Side-chain substitutions in a minibinder against a Rhodobacterales RNase NYN domain-containing protein

The target sequence, from an RNase NYN domain-containing protein of Rhodobacterales, is: MDAKTAIFDGSNIYHFGRNNGLDAQPLGLIAHQLRVEGYRIVCFFDANIFYTLNEHGAFPRDQQHLVMMLEDIFGLRTDEIYVVPSGVQADKYVLDSLKHLPISFAVTNDQFRDYAKKYPTVMKGNQWRKGVVISKNEIKLLHYRLQNPIRLN

The starting design, a minibinder of 70 residues, is: NSDNYLEPELFVKIMVAADEYAKLKGTSIEVLVEIIVEILSKEFDLSPRKKELARAAIRIVLRRARRRLQ

The site combines a largely nonpolar patch, including target Phe44, Tyr82, Pro85, Val88 and Tyr93, with polar and charged residues such as Arg40, Asp79, Asp96 and His100. The binder meets it with an N-terminal loop, helix 1 and helix 3. All structures and outcomes described here are computational predictions of the interface, not measurements. Each variant is built on and compared with the baseline, the best design up to that point.

The first variant is Val12Thr/Arg64Ile. Binder Val12, in helix 1, rests against target Asp96, Ser97 and His100, while Arg64, in helix 3, hydrogen-bonds to the backbone of target Thr78 and lies against Asp79. Introduced into the starting design, the pair severely impairs predicted binding. The model finds no reliable placement for the binder. Threonine adds a hydroxyl to a packed position and isoleucine cannot donate arginine's side-chain hydrogen bonds, so either or both may be responsible. Neither is kept.

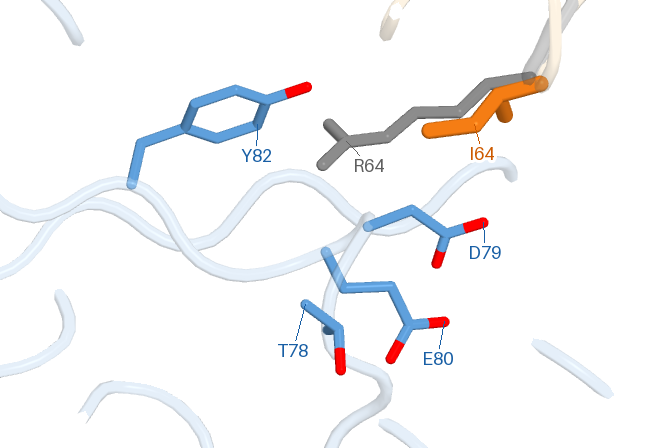
Arg64Ile overlaid on the earlier design's pose, with the old side chain in gray, the new one in orange and target Thr78, Asp79, Glu80 and Tyr82 in blue. Dashes in these pictures mark polar contacts in a single prediction; the description keeps to bonds found in a majority of the models.

Val16Ile enlarges a helix 1 residue that contacts target His100. By the model's reckoning, this variant is a stronger binder than the baseline. Ile16 reaches target Leu101 as well as His100. Elsewhere, binder Glu9 now meets target His100, binder Met15 meets target Val42, and binder Arg64 hydrogen-bonds to the backbone of target Ile81. The gain may come from the added methyl group, from these wider adjustments, or from both. Ile16 is carried forward.

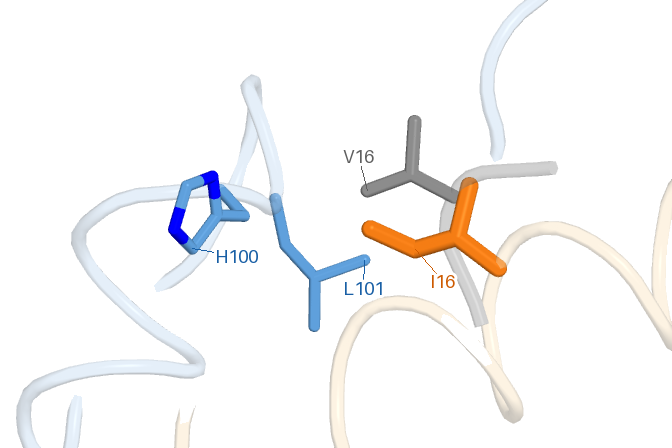
Val16Ile with target His100 and Leu101.

Met15Glu alters a helix 1 side chain lying on target Val42 and Tyr82. Once it is made, the modelled interaction is badly undermined. No bound arrangement is predicted with confidence, plausibly because a carboxylate must shed water to occupy this largely nonpolar surface and receives little in return. Met15 stays.

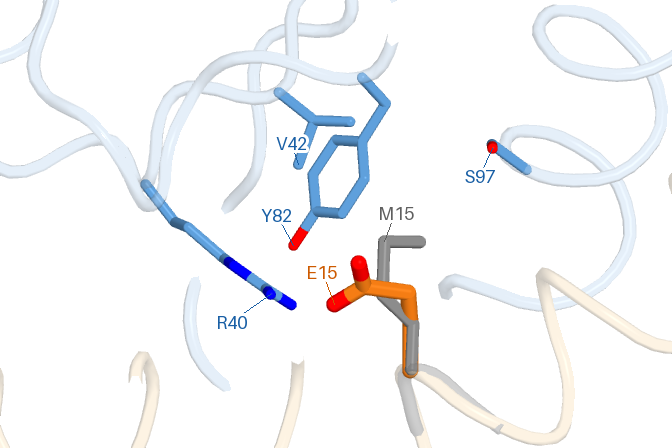
Met15Glu overlaid on the earlier design's pose, with target Arg40, Val42, Tyr82 and Ser97.

Ile60Asp places a charge at a helix 3 position that has no consistent contact with the target. The variant is predicted to bind more avidly than the baseline. Asp60 also stays clear of the target, but binder Arg64 trades its packing against target Thr78 for packing against Tyr82. A small adjustment of helix 3 is possible, although no direct contact explains the gain. Asp60 joins the baseline.

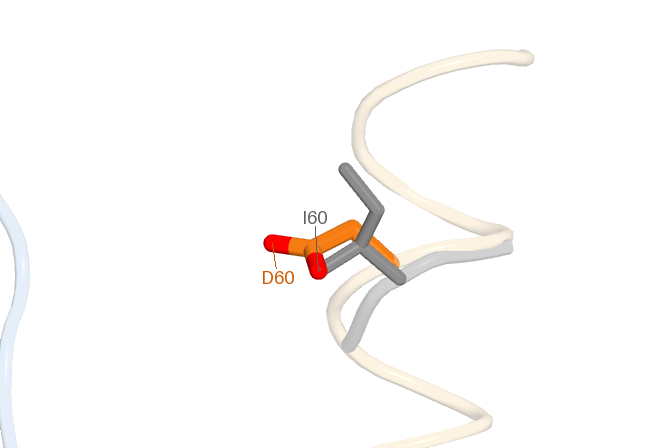
Ile60Asp, with no target residue near enough to draw.

Arg64Lys keeps the positive charge of a residue that now hydrogen-bonds to the backbone of target Thr78 and Ile81 and leans on Asp79 and Tyr82. With this substitution, predicted affinity stays about where it is. Lys64 touches target Thr78 and Asp79 without those hydrogen bonds, suggesting that a long cationic side chain beside Asp79 suffices in this background. The baseline retains arginine.

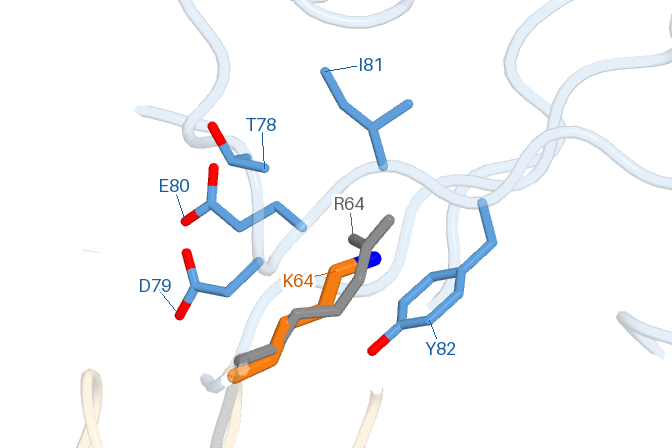
Arg64Lys with target Thr78, Asp79, Glu80, Ile81 and Tyr82.

Thr27Val exchanges a hydroxyl for a methyl group at a binder loop position with no lasting target contact. Swapped into the baseline, it impairs computed binding and is set aside. Val27 makes no regular contact either, so the interface offers no explanation. The hydroxyl may help the loop hold its shape.

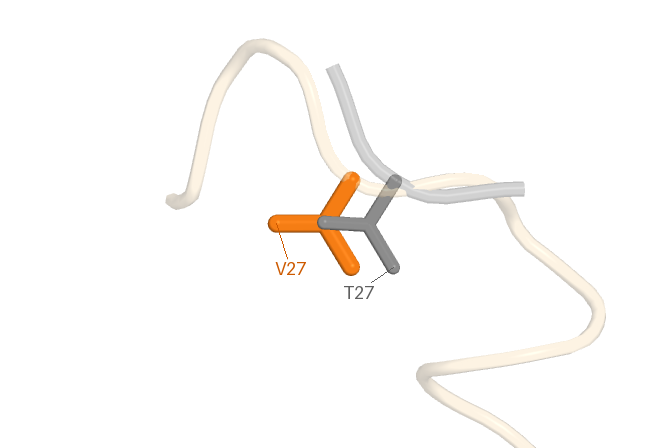
Thr27Val, with no target residue within drawing range.

Glu7Lys reverses a charge in the binder's N-terminal loop, where the glutamate only grazes target Tyr93. The model rates this variant a weaker binder than the baseline. Lys7 has the same marginal contact, leaving the loss unexplained, although longer-range electrostatics could contribute. Glu7 is retained.

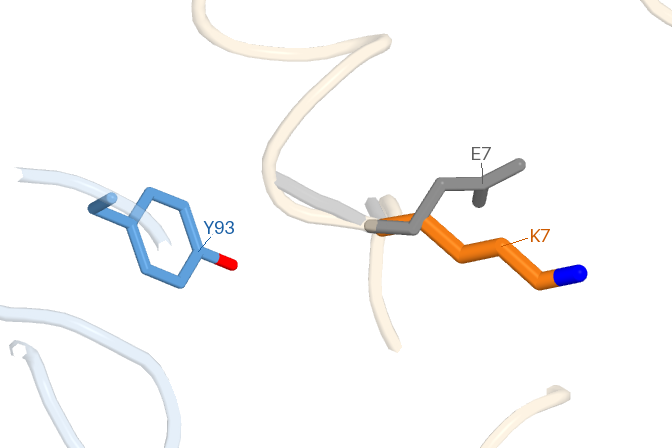
Glu7Lys beside target Tyr93.

Val61Ala shortens a helix 3 residue that just brushes target Tyr82. Once this change is made, the predicted interaction is strengthened. Ala61 has no persistent target contact, while binder Met15 gains one with target Arg40. The smaller side chain may let the helices settle more favorably on the site. This variant becomes the baseline.

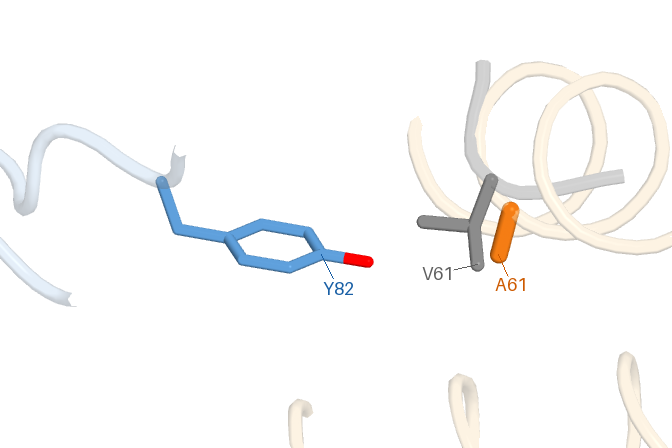
Val61Ala beside target Tyr82.

Arg64Lys is next made in the Ala61 background, where the arginine hydrogen-bonds to the backbone of target Thr78, Asp79 and Ile81 and lies against Asp79 and Tyr82. The variant is expected to bind less avidly than the baseline. Lys64 keeps that packing but hydrogen-bonds only to Ile81. Arginine's broad guanidinium group is more fully engaged here than in the earlier comparison, which may be why the same substitution now carries a cost. Arg64 remains.

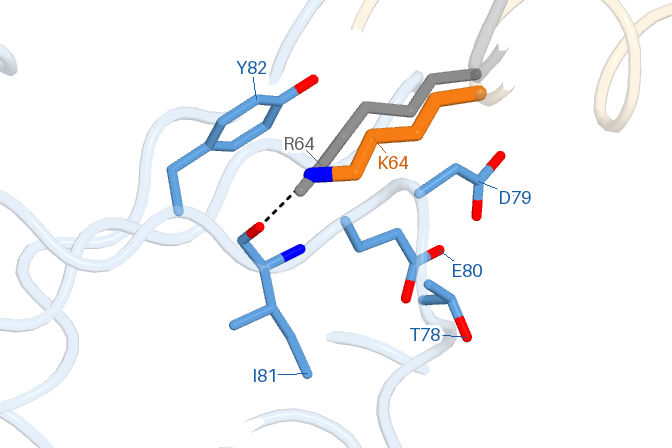
Arg64Lys with the target segment from Thr78 to Tyr82.

Arg49Lys exchanges one basic residue for another at a helix 3 position that does not steadily engage the target. After this exchange, computed affinity is essentially unchanged. Lys49 is likewise unengaged, as fits a conservative change outside the interface, and it is not adopted.

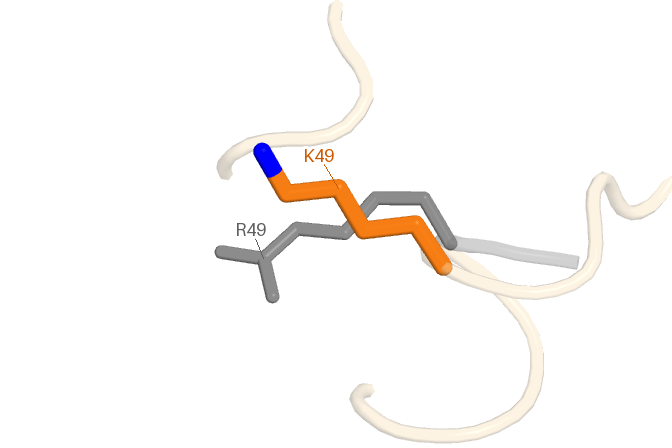
Arg49Lys, with no target residue close enough to show.

Tyr5Ile replaces an aromatic residue of the N-terminal loop that lies across target Pro85 and Val88. Placed in the baseline, it weakens predicted binding. Ile5 still meets Pro85 but loses Val88, probably because the shorter, branched side chain cannot span the surface that the ring covers. Tyr5 is kept.

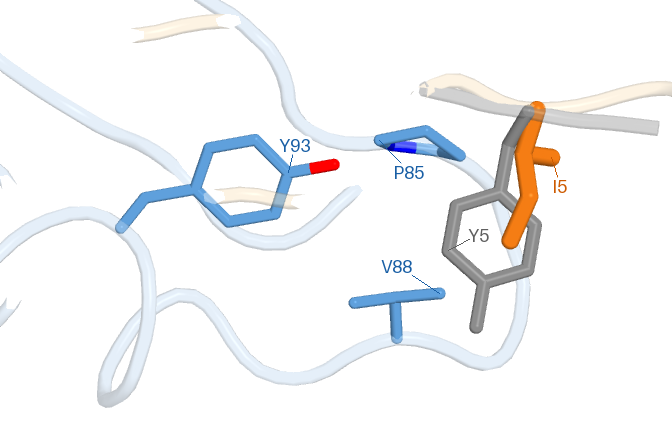
Tyr5Ile with target Pro85, Val88 and Tyr93.

Leu6Ile/Ile16Val pairs a loop substitution with a return to the original residue in helix 1. Binder Leu6 hydrogen-bonds through its backbone to target Tyr93, and Ile16 sits against target His100 and Leu101. In the model's estimate, the variant is a stronger binder than the baseline. Ile6 preserves the backbone bond, Val16 only skims His100 and Leu101, and binder Lys13 picks up a contact with target His100. Since isoleucine outperforms valine at position 16 in the earlier background, either Ile6 outweighs a loss there or the preference depends on context. The effects cannot be separated, and both substitutions are carried forward.

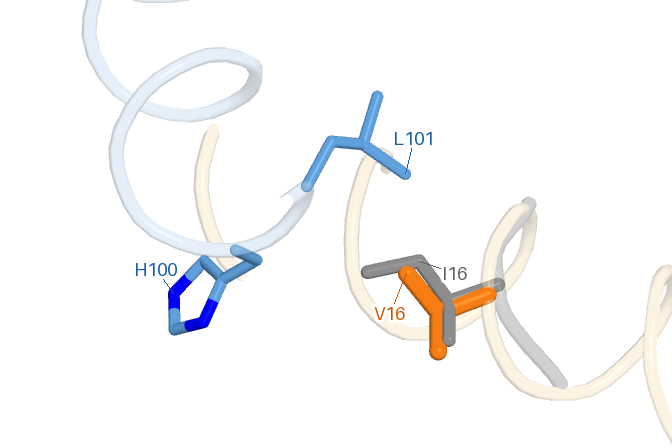
Ile16Val with target His100 and Leu101.

Glu7Ala/Glu9Leu removes two acidic side chains from the binder. Glu7 lightly touches target Tyr93, whereas Glu9, in helix 1, lies against target His100, hydrogen-bonds to it, and also bonds through its backbone to target Asp96. With both substitutions made, the modelled interaction is greatly weakened. Ala7 still grazes Tyr93, and Leu9 keeps the packing and backbone bond but loses the hydrogen bond to His100. Binder Lys13 also parts from His100, and binder Arg64 loses its bond to the backbone of target Asp79. The missing bond to His100 is a plausible cause, but position 7 may share responsibility, given the result for Glu7Lys. Both glutamates stay.

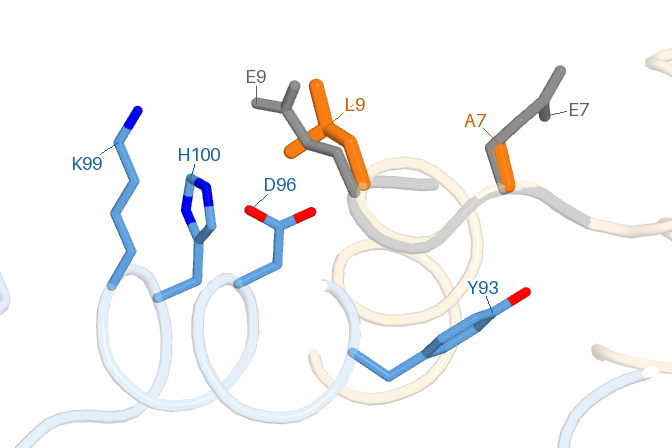
Glu7Ala/Glu9Leu with target Tyr93, Asp96, Lys99 and His100.

Arg68Ser shortens a helix 3 residue that presses against target Arg40 and Asp79, holding its positive charge close to that of Arg40. The variant is predicted to bind far less avidly than the baseline. Ser68 scarcely reaches target Ala3 and Arg40, and the binder shifts. Binder Met15 now meets target Leu101, and binder Asp60 and Arg63 meet target Asp79, but binder Glu9, Val12 and Lys13 lose interactions with target Asp96, Ser97 and His100, respectively. The long arginine appears to brace the binder in position, a role worth more than relief from charge repulsion. It is retained.

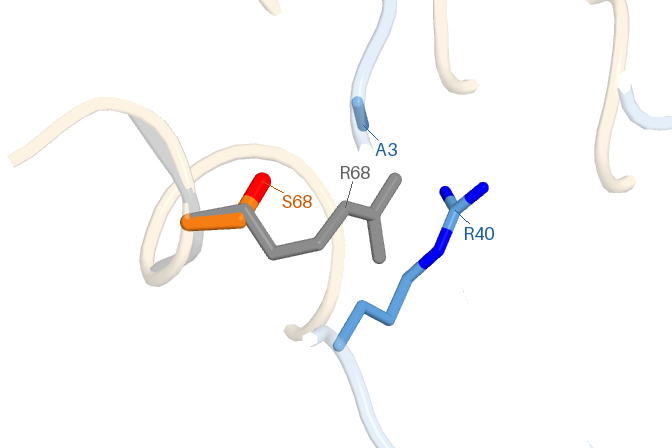
Arg68Ser with target Ala3 and Arg40, the old binder overlaid on the new pose.

Lys51Arg changes another basic helix 3 residue that lacks a stable target contact. In this case, affinity is expected to stay much the same. Arg51 preserves the charge and finds no regular partner on the target, which probably leaves the interface undisturbed. The baseline is unchanged.

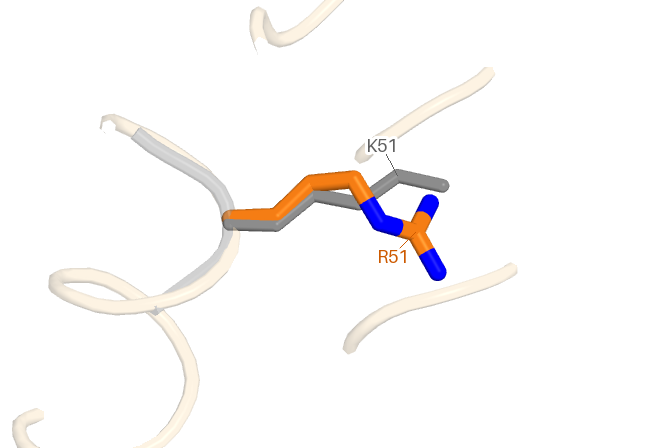
Lys51Arg, with no target residue near enough to appear.

Arg64Pro replaces the helix 3 arginine that bonds to the backbone of target Thr78, Asp79 and Ile81 and rests on Asp79 and Tyr82. Swapped into the baseline, it sharply reduces predicted binding. Pro64 keeps only the packing against Asp79. Binder Arg67 forms a salt bridge with that aspartate, while binder Met15 loses contact with target Arg40. Proline cannot donate the lost hydrogen bonds and may also distort the helix, costs that the new salt bridge apparently does not repay. The substitution is discarded.

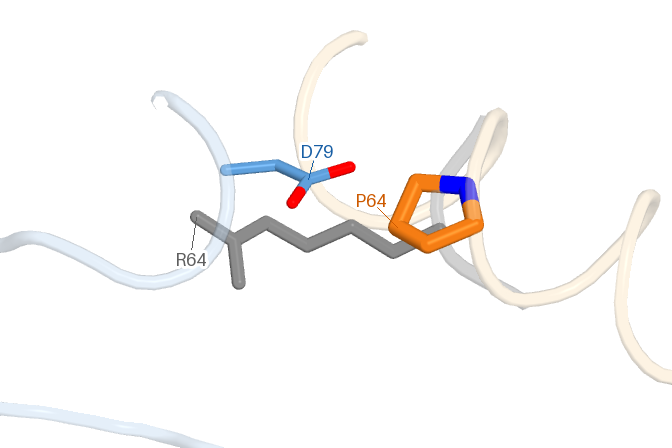
Arg64Pro with target Asp79, the old binder overlaid on the new pose.

The best design overall is the one produced by Leu6Ile/Ile16Val, which differs from the start by Leu6Ile/Ile60Asp/Val61Ala. It is predicted to bind far better than the starting design, and its interface is modelled with confidence.

Its sequence is: NSDNYIEPELFVKIMVAADEYAKLKGTSIEVLVEIIVEILSKEFDLSPRKKELARAAIRDALRRARRRLQ

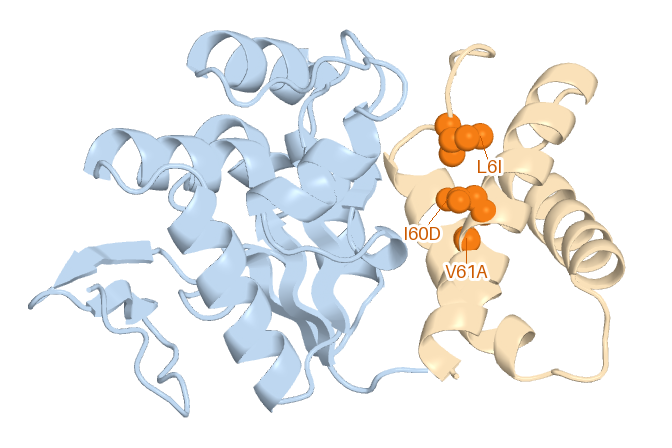
The final complex, with the target in pale blue, the binder in pale orange and the side chains that differ from the start as orange spheres.

The predictions favor a binder that covers the target's nonpolar surface with its N-terminal loop and helix 1. Tyrosine at position 5 spans target Pro85 and Val88, and an uncharged, flexible methionine at 15 lies on target Arg40 and Val42. Binder Pro8 and Phe11 both meet target Tyr93, with Phe11 also reaching Phe44 and Tyr82, although neither is varied. Binder Val12 sits against target Asp96, Ser97 and His100, and Glu9 offers His100 a hydrogen-bonding carboxylate; the support for keeping these comes from paired substitutions. On helix 3, the predictions favor arginine at 64, to bond with the target backbone at Thr78, Asp79 and Ile81, and at 68, to lie against target Asp79 and Arg40, the salt-bridge partner of binder Asp19.

Around these contacts, the models prefer aspartate at binder position 60, alanine at 61, threonine at 27 and glutamate at 7, along with Ile6 and Val16 in combination, and they accept either lysine or arginine at 49 and 51. They argue against a carboxylate at 15, isoleucine in place of the ring at 5, removing the glutamates at 7 and 9 together, and trading the arginines at 64 or 68 for short side chains, even where a nearby like charge makes the arginine look unfavorable.